Client: The target is a MADF domain-containing protein from Ditrysia: MAKEREAWTKTIDLIRELSYLWDKKHKEYFNRDMRQEAFKMLLQLFNEETGKNTTLADFKKKLENMRTTYGRELKKVNASKQTGSGSNDIYVPSVWYYRLFEFLEGTTEPCRPGTDTLDEVR

The starting minibinder is: SKRKELMKEFLKLMIRHLEKEIVEIIEKLENNPDGDPKVRKEREKKLKKLMAFYIKAKEELENL

Predicted complex (target, then binder):
């Protein structure tokens, strides 16, 4: 079992609890400085857990890729539900982190014009 | 729960970090009262934002 997988799980669980990092319908109290501070601390915990020296840019890029993959897998699940198939034919994502991102389900847009919430922090 | 404990530890680290940044900005404002007005204004703006985040983080920790 990969130590890195556990560290990503902790990161995503924390992001879930920090709704200002992903909920665009949150009030305008949430700003780029606050997001930057939150991601810096998330990165610090990730590097301590893994013993790696991941940069902030790479950390955020990986999270963005995971979120994008989640969105693509979610579309497959939803499409499999719409074909009128019973539970026997429902698409089951194989990517290990799929369930960790389910808190995004109501907030993820089908097209990607403004899905850069995890990307906005420098 | 395991997730609650993880969030508790994260918030404690965040609060300590914010406290250090807030103190540093206050000291810079006090030690350079008539420096570049643009720099002073940016520091005041950042301080206000960090204070708001600090208060929110403390409230979240207290509610866990």
């Amino acid at each position: 079992m990969a130590k890195e997988r556990e560290a990503w799980t902790k990161t995503i669980d924390l992001i879930r609890e920090l709704s200002y990092l992903w909920d665009k319908k949150h009030k305008e109290y949430f700003n780029r400085d606050m997001r930057q501070e939150a991601f810096k601390m998330l990165l610090q915990l990730f590097n301590e857990e893994t013993g790696k020296n991941t940069t902030l840019a790479d950390f955020k890029k990986k999270l963005e890729n995971m979120r994008t993959t989640y969105g693509r897998e979610l579309k497959k699940v939803n499409a499999s539900k719409q074909t009128g198939s019973g539970s026997n034919d429902i698409y089951v994502p194989s990517v290990w982190y799929y369930r960790l991102f389910e808190f995004l389900e109501g907030t993820t847009e089908p097209c990607r014009p403004g899905t850069d919430t995890l990307d906005e922090v420098r | 729960s395991k997730r609650k404990e993880l969030m508790k530890e994260f918030l404690k680290l965040m609060i300590r970090h914010l406290e250090k940044e807030i103190v540093e900005i206050i000291e810079k404002l006090e030690n350079n009262p008539d420096g570049d007005p643009k720099v002073r204004k940016e520091r005041e703006k950042k301080l206000k934002k960090l204070m708001a985040f600090y208060i929110k983080a403390k409230e979240e920790l207290e509610n866990l």

Consultant: All structures and binding effects discussed here are computed predictions, not measurements.

Client: What does K49H do?

Consultant: It is predicted to strengthen binding, and becomes the template. On the binder's second helix, Lys49 only grazes target Asp33, whereas histidine rests against it and forms a hydrogen bond. The compact side chain may fit this spot better.

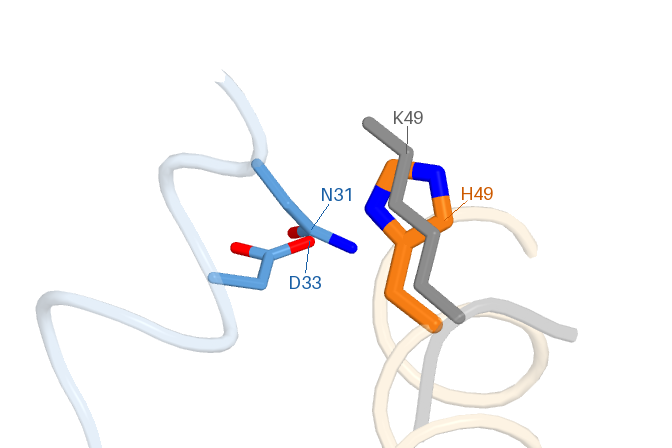
K49H near target Asn31 and Asp33, with the old side chain gray, the new one orange and target residues blue. These views use one predicted model apiece and draw its polar contacts as dashes; the text counts only contacts that most of the models share.

Client: What about F53D+E60N?

Consultant: This design is predicted to bind far worse, with no reliable pose. Binder Phe53 lies against target Tyr20, Met34 and Glu37, while Glu60 hardly reaches target Glu17. Putting a charge in place of that ring is the likelier problem, though neither replacement is isolated.

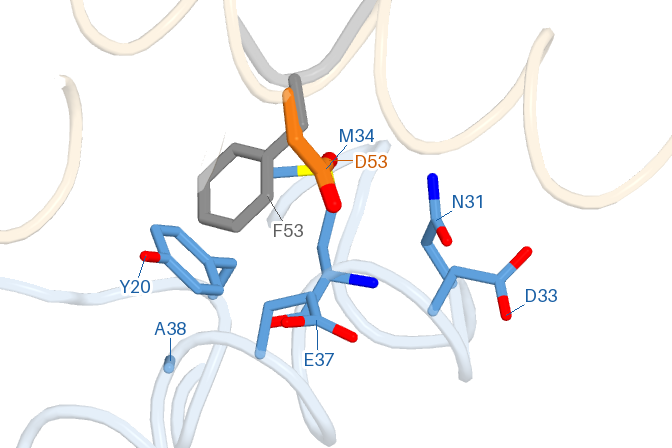
F53D overlaid on the earlier pose, with target Tyr20, Met34 and Glu37.

Client: And L6V+M14N, on the first helix?

Consultant: Predicted binding is much weaker, and the binder's placement becomes uncertain. In the template, Leu6 meets target Lys10 and Leu14, and Met14 covers target Glu37, Ala38 and Met41. Both replacements are shorter, and asparagine is polar, so nonpolar contact is probably lost.

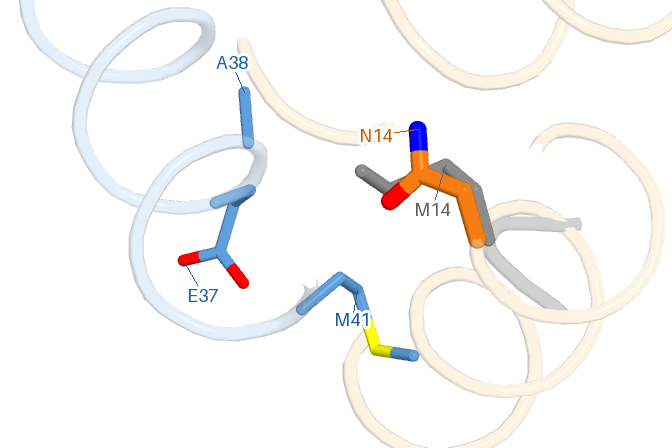
M14N overlaid on the earlier pose, with target Glu37, Ala38 and Met41.

Client: How does H17Q fare?

Consultant: It is predicted to weaken binding. Glutamine keeps the contact that binder His17 makes with target Met41 but loses its hydrogen bond to target Glu37. The rigid ring may hold its donor in a better position.

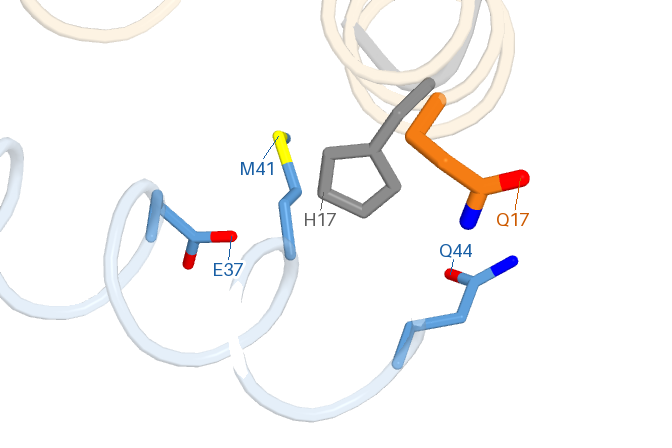
H17Q beside target Glu37, Met41 and Gln44.

Client: What happens with E9R+L11Y?

Consultant: The pair is predicted to bind better and is carried forward. Neither original residue has a lasting target contact. Arg9 now lies along target Leu45 and forms salt bridges with Glu48 and Glu49, while Tyr11 brushes target Leu18. Complementing that acidic patch plausibly helps, but the two contributions cannot be separated.

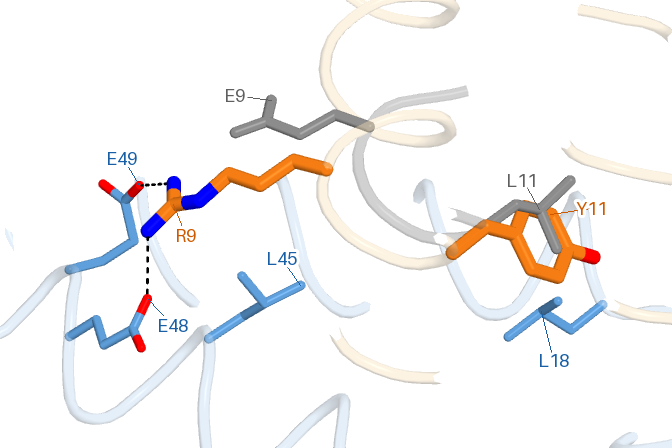
E9R+L11Y with target Leu18, Leu45, Glu48 and Glu49.

Client: What about L18I in the binder?

Consultant: It is predicted to be very harmful. Binder Leu18 leans on target Glu37, and isoleucine loses that contact. Binder Met14 also leaves Glu37, and binder Glu21 loses its salt bridge to target Lys40. Branching close to the backbone may disturb this stretch of helix.

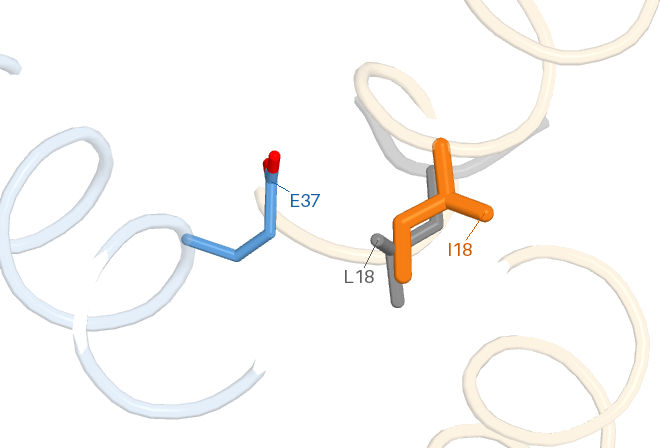
L18I beside target Glu37.

Client: And H49A?

Consultant: It is predicted to be harmless, with binding about unchanged, so the template keeps histidine. Alanine still touches target Asp33 but cannot hydrogen-bond to it. The earlier gain may therefore owe more to removing lysine than to adding that bond.

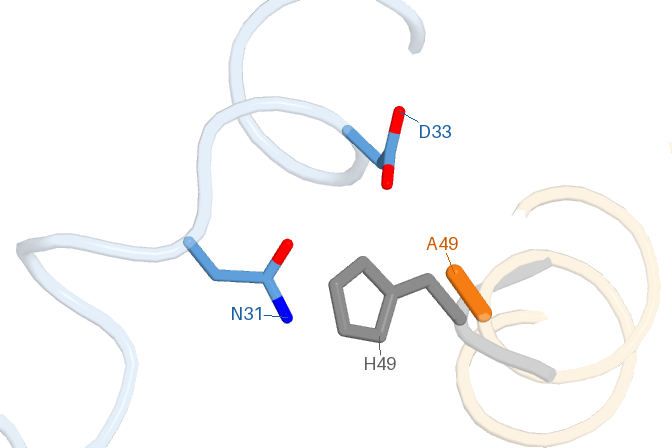
H49A near target Asn31 and Asp33.

Client: How does R9N+H49R compare?

Consultant: It is predicted to bind worse. Asn9 gives up the salt bridges to target Glu48 and Glu49 and scarcely reaches Leu45. Arg49 gains a salt bridge to target Asp33, but that either fails to compensate or brings its own cost.

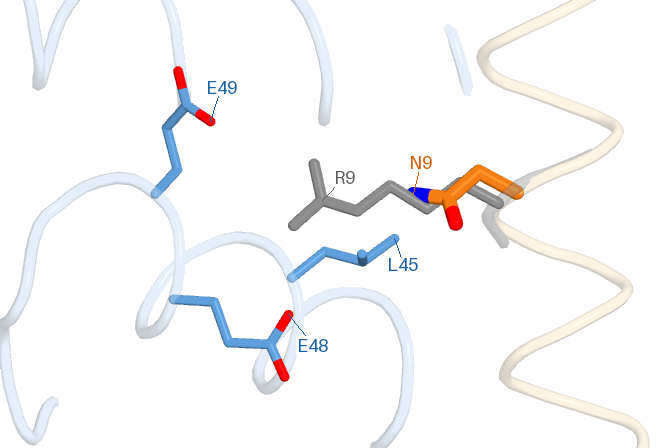
R9N with target Leu45, Glu48 and Glu49.

Client: What does K2E+G35A do?

Consultant: Predicted binding stays about the same, and the template stands. Binder position 2, at the start of the first helix, and position 35, in the loop, make no steady target contact before or after, which probably explains the tolerance.

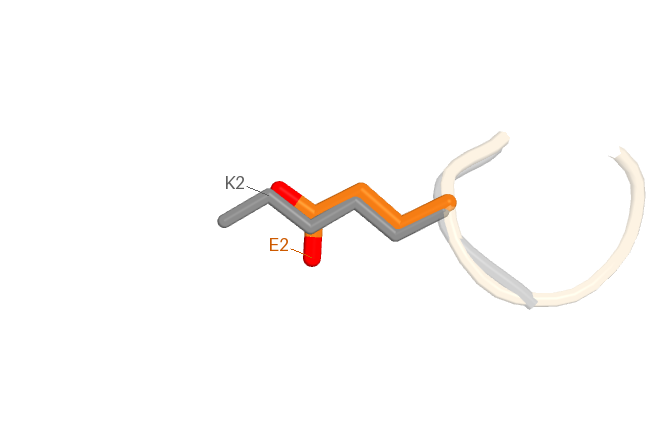
K2E, with no target residue close enough to be drawn.

Client: And H17Q+E21N?

Consultant: Together they are predicted to weaken binding greatly. Gln17 again lacks the hydrogen bond to target Glu37. Asn21 removes a like charge near Glu37 but also the salt bridge to target Lys40. The drop exceeds that of H17Q on the earlier template, suggesting the bridge is worth the repulsion.

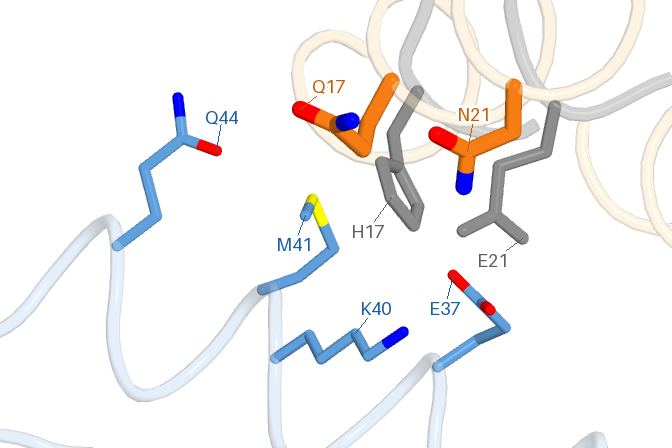
H17Q+E21N with target Glu37, Lys40, Met41 and Gln44.

Client: What about L6F+R9Q?

Consultant: This design is predicted to bind much worse. Phe6 meets target Lys10 and Leu14 just as leucine does, while neutral Gln9 loses both salt bridges and most contact with target Leu45. That points toward position 9, although the bulkier ring could also contribute.

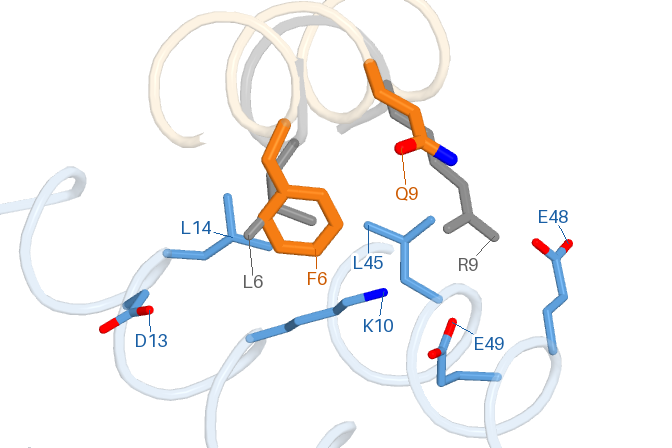
L6F+R9Q with target Lys10, Leu14, Leu45, Glu48 and Glu49.

Client: How does F10H+L50S fare?

Consultant: It is predicted to be highly harmful, and no dependable complex emerges. Binder Phe10 sits among target Leu14, Leu18, Met41, Leu42 and Leu45, and binder Leu50 touches target Glu37. Histidine is probably too polar for that greasy pocket, and serine removes further nonpolar surface.

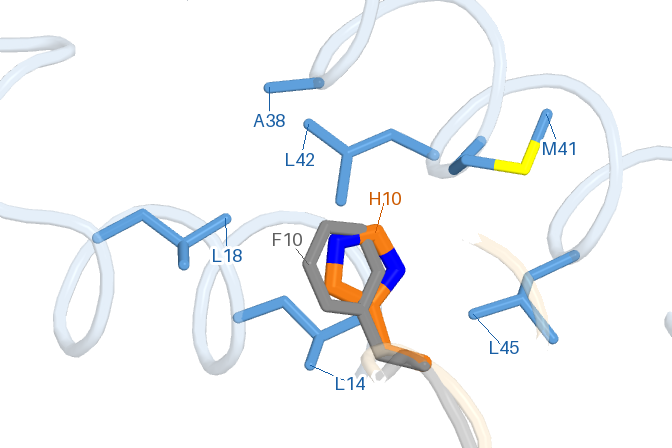
F10H overlaid on the earlier pose, with target Leu14, Leu18, Met41, Leu42 and Leu45.

Client: What happens with R3M+K56L?

Consultant: The pair is predicted to strengthen binding greatly, giving a new template. Binder Arg3 pairs with target Glu17 but sits near the positive Arg16, whereas Met3 lies across target Asp13, Leu14 and Glu17. Binder Lys56 only skims target Met34, while Leu56 settles against target Tyr20, which also gains a hydrogen bond from binder Tyr11. Better nonpolar packing and less repulsion may both contribute.

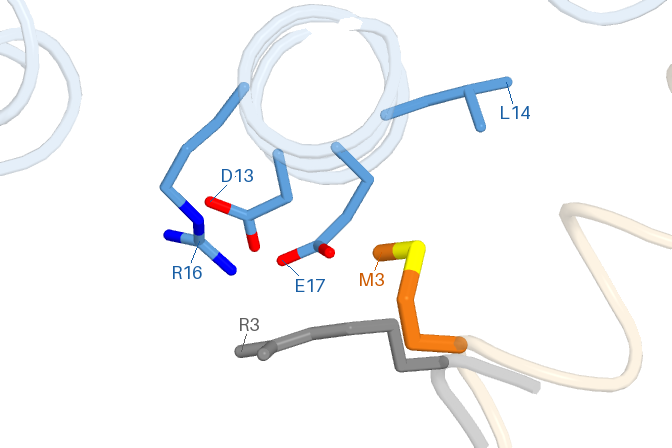
R3M with target Asp13, Leu14, Arg16 and Glu17.

Client: And M3K+L6F?

Consultant: That is predicted to weaken binding. Lys3 forms a salt bridge with target Glu17, but leaves Asp13 and Leu14 and puts positive charge near Arg16 again. Phe6 extends its reach to target Leu45 and Glu49, yet the design still loses ground, which fits a preference for an uncharged position 3.

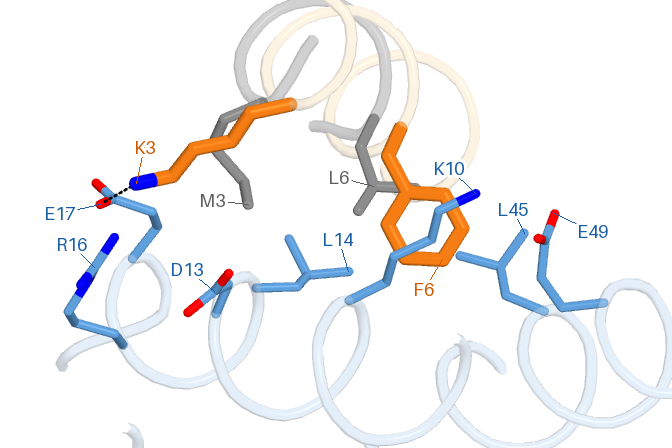
M3K+L6F with target Lys10, Leu14, Arg16, Glu17, Leu45 and Glu49.

Client: What about L13V+L50N?

Consultant: Binding is predicted to be far weaker. Binder Leu13 rests on target Gln44 and Leu45, while the shorter valine meets Met41 instead. Asn50 keeps little of leucine's contact with target Glu37. Either loss of reach could be responsible.

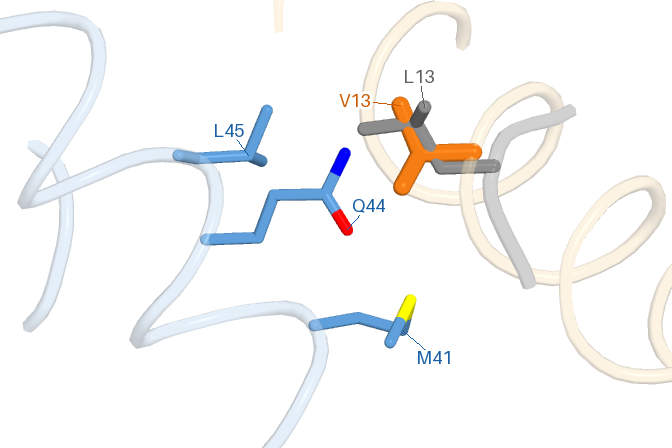
L13V with target Met41, Gln44 and Leu45.

Client: How does M7Q+F10T do?

Consultant: It is predicted to bind far worse, without a trustworthy pose. Binder Met7 touches target Glu17, and Phe10 fills the hydrophobic pocket, now including target Ala38. Threonine is likely too small and polar there, though glutamine may add to the loss.

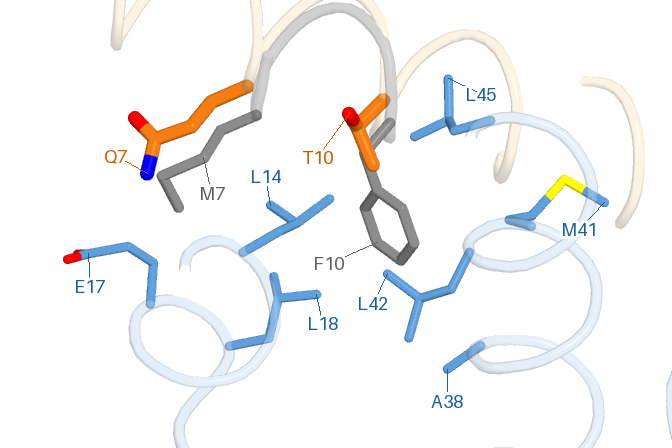
M7Q+F10T overlaid on the earlier pose, with target Leu14, Glu17, Leu18 and Met41.

Client: And F10S+H49S?

Consultant: This pair is predicted to be very harmful. Of the pocket's residues, binder Ser10 touches only target Met41. Ser49 loses target Asn31 but keeps the hydrogen bond to Asp33. Since alanine is tolerated at 49 in an earlier template, the emptied pocket is the likelier cause.

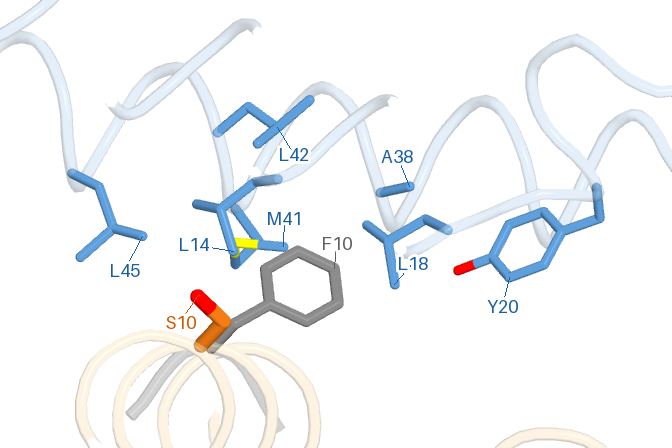
F10S with target Leu14, Leu18, Ala38, Met41, Leu42 and Leu45.

Client: What does I25A+H49K do?

Consultant: It is predicted to weaken binding sharply. Lys49 trades histidine's fit against target Asn31 and Asp33 for a salt bridge to Asp33, and binder Leu18 and Leu50 come away from target Glu37. Lysine is also the poorer choice in the first comparison. Binder position 25 has no steady target contact either way, but alanine might loosen the binder's own fold.

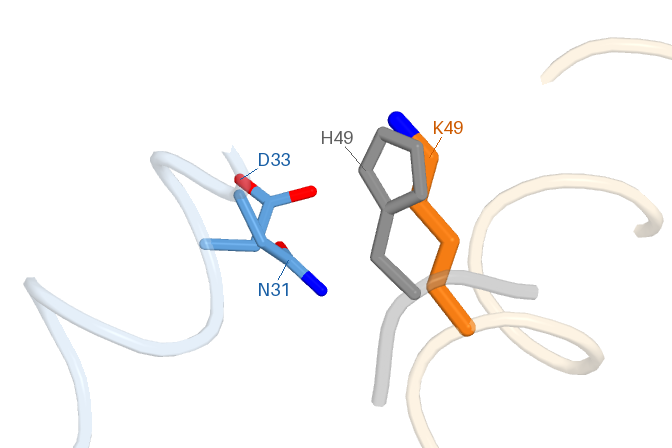
H49K near target Asn31 and Asp33.

Client: What about L6R+L56T?

Consultant: The design is predicted to bind much worse. Arg6 loses target Leu14 and brings positive charge close to target Lys10, while Thr56 no longer reaches target Tyr20. Repulsion and lost hydrophobic contact are both plausible causes.

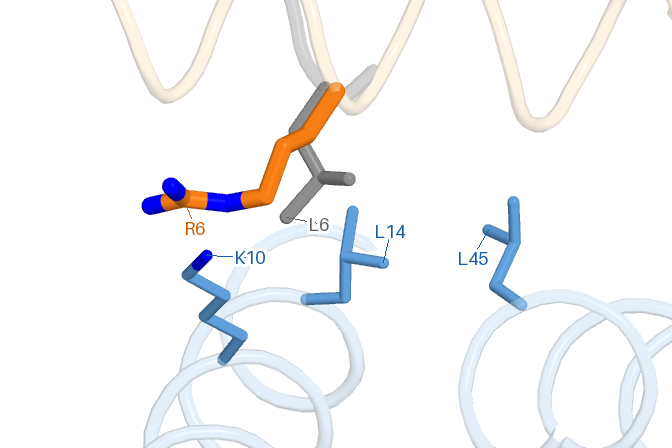
L6R with target Lys10, Leu14 and Leu45.

Client: Which design is best overall?

Consultant: The template carrying R3M+E9R+L11Y+K49H+K56L is predicted to bind far better than the start, with a confidently modelled interface. Its sequence is: SKMKELMKRFYKLMIRHLEKEIVEIIEKLENNPDGDPKVRKEREKKLKHLMAFYILAKEELENL

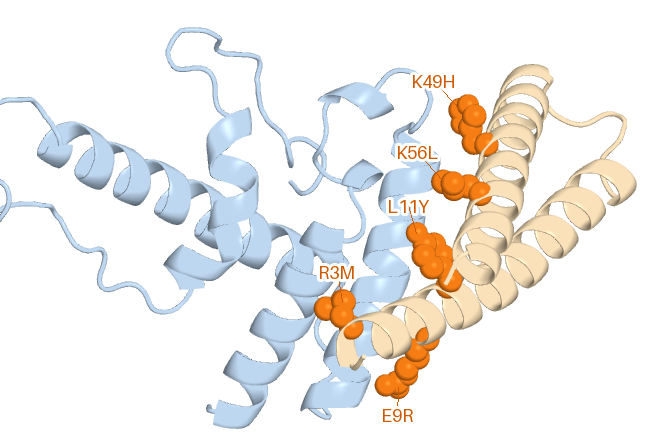
The final complex, with the target pale blue, the binder pale orange and side chains that differ from the start as orange spheres.

Client: What does this target want from a binder?

Consultant: The predictions favor a hydrophobic center, with binder Phe10 in the pocket around target Leu14, Leu18 and Met41, and binder Phe53 against target Tyr20 and Met34. Around these, the binder does best with nonpolar Met3, Leu6, Leu13, Met14, Leu18, Leu50 and Leu56, and with Tyr11 beside target Tyr20. Much of this evidence comes from paired replacements, so individual contributions are uncertain.

Among polar contacts, the predictions favor binder Arg9 facing target Glu48, binder His17 bonding to target Glu37, and binder Glu21 pairing with target Lys40. Binder position 49 suits a compact residue such as histidine or alanine.

They disfavor small or polar side chains at binder positions 10 and 53, isoleucine at 18, and positive charges at 3, 6 and 49, even where such a charge offers a salt bridge.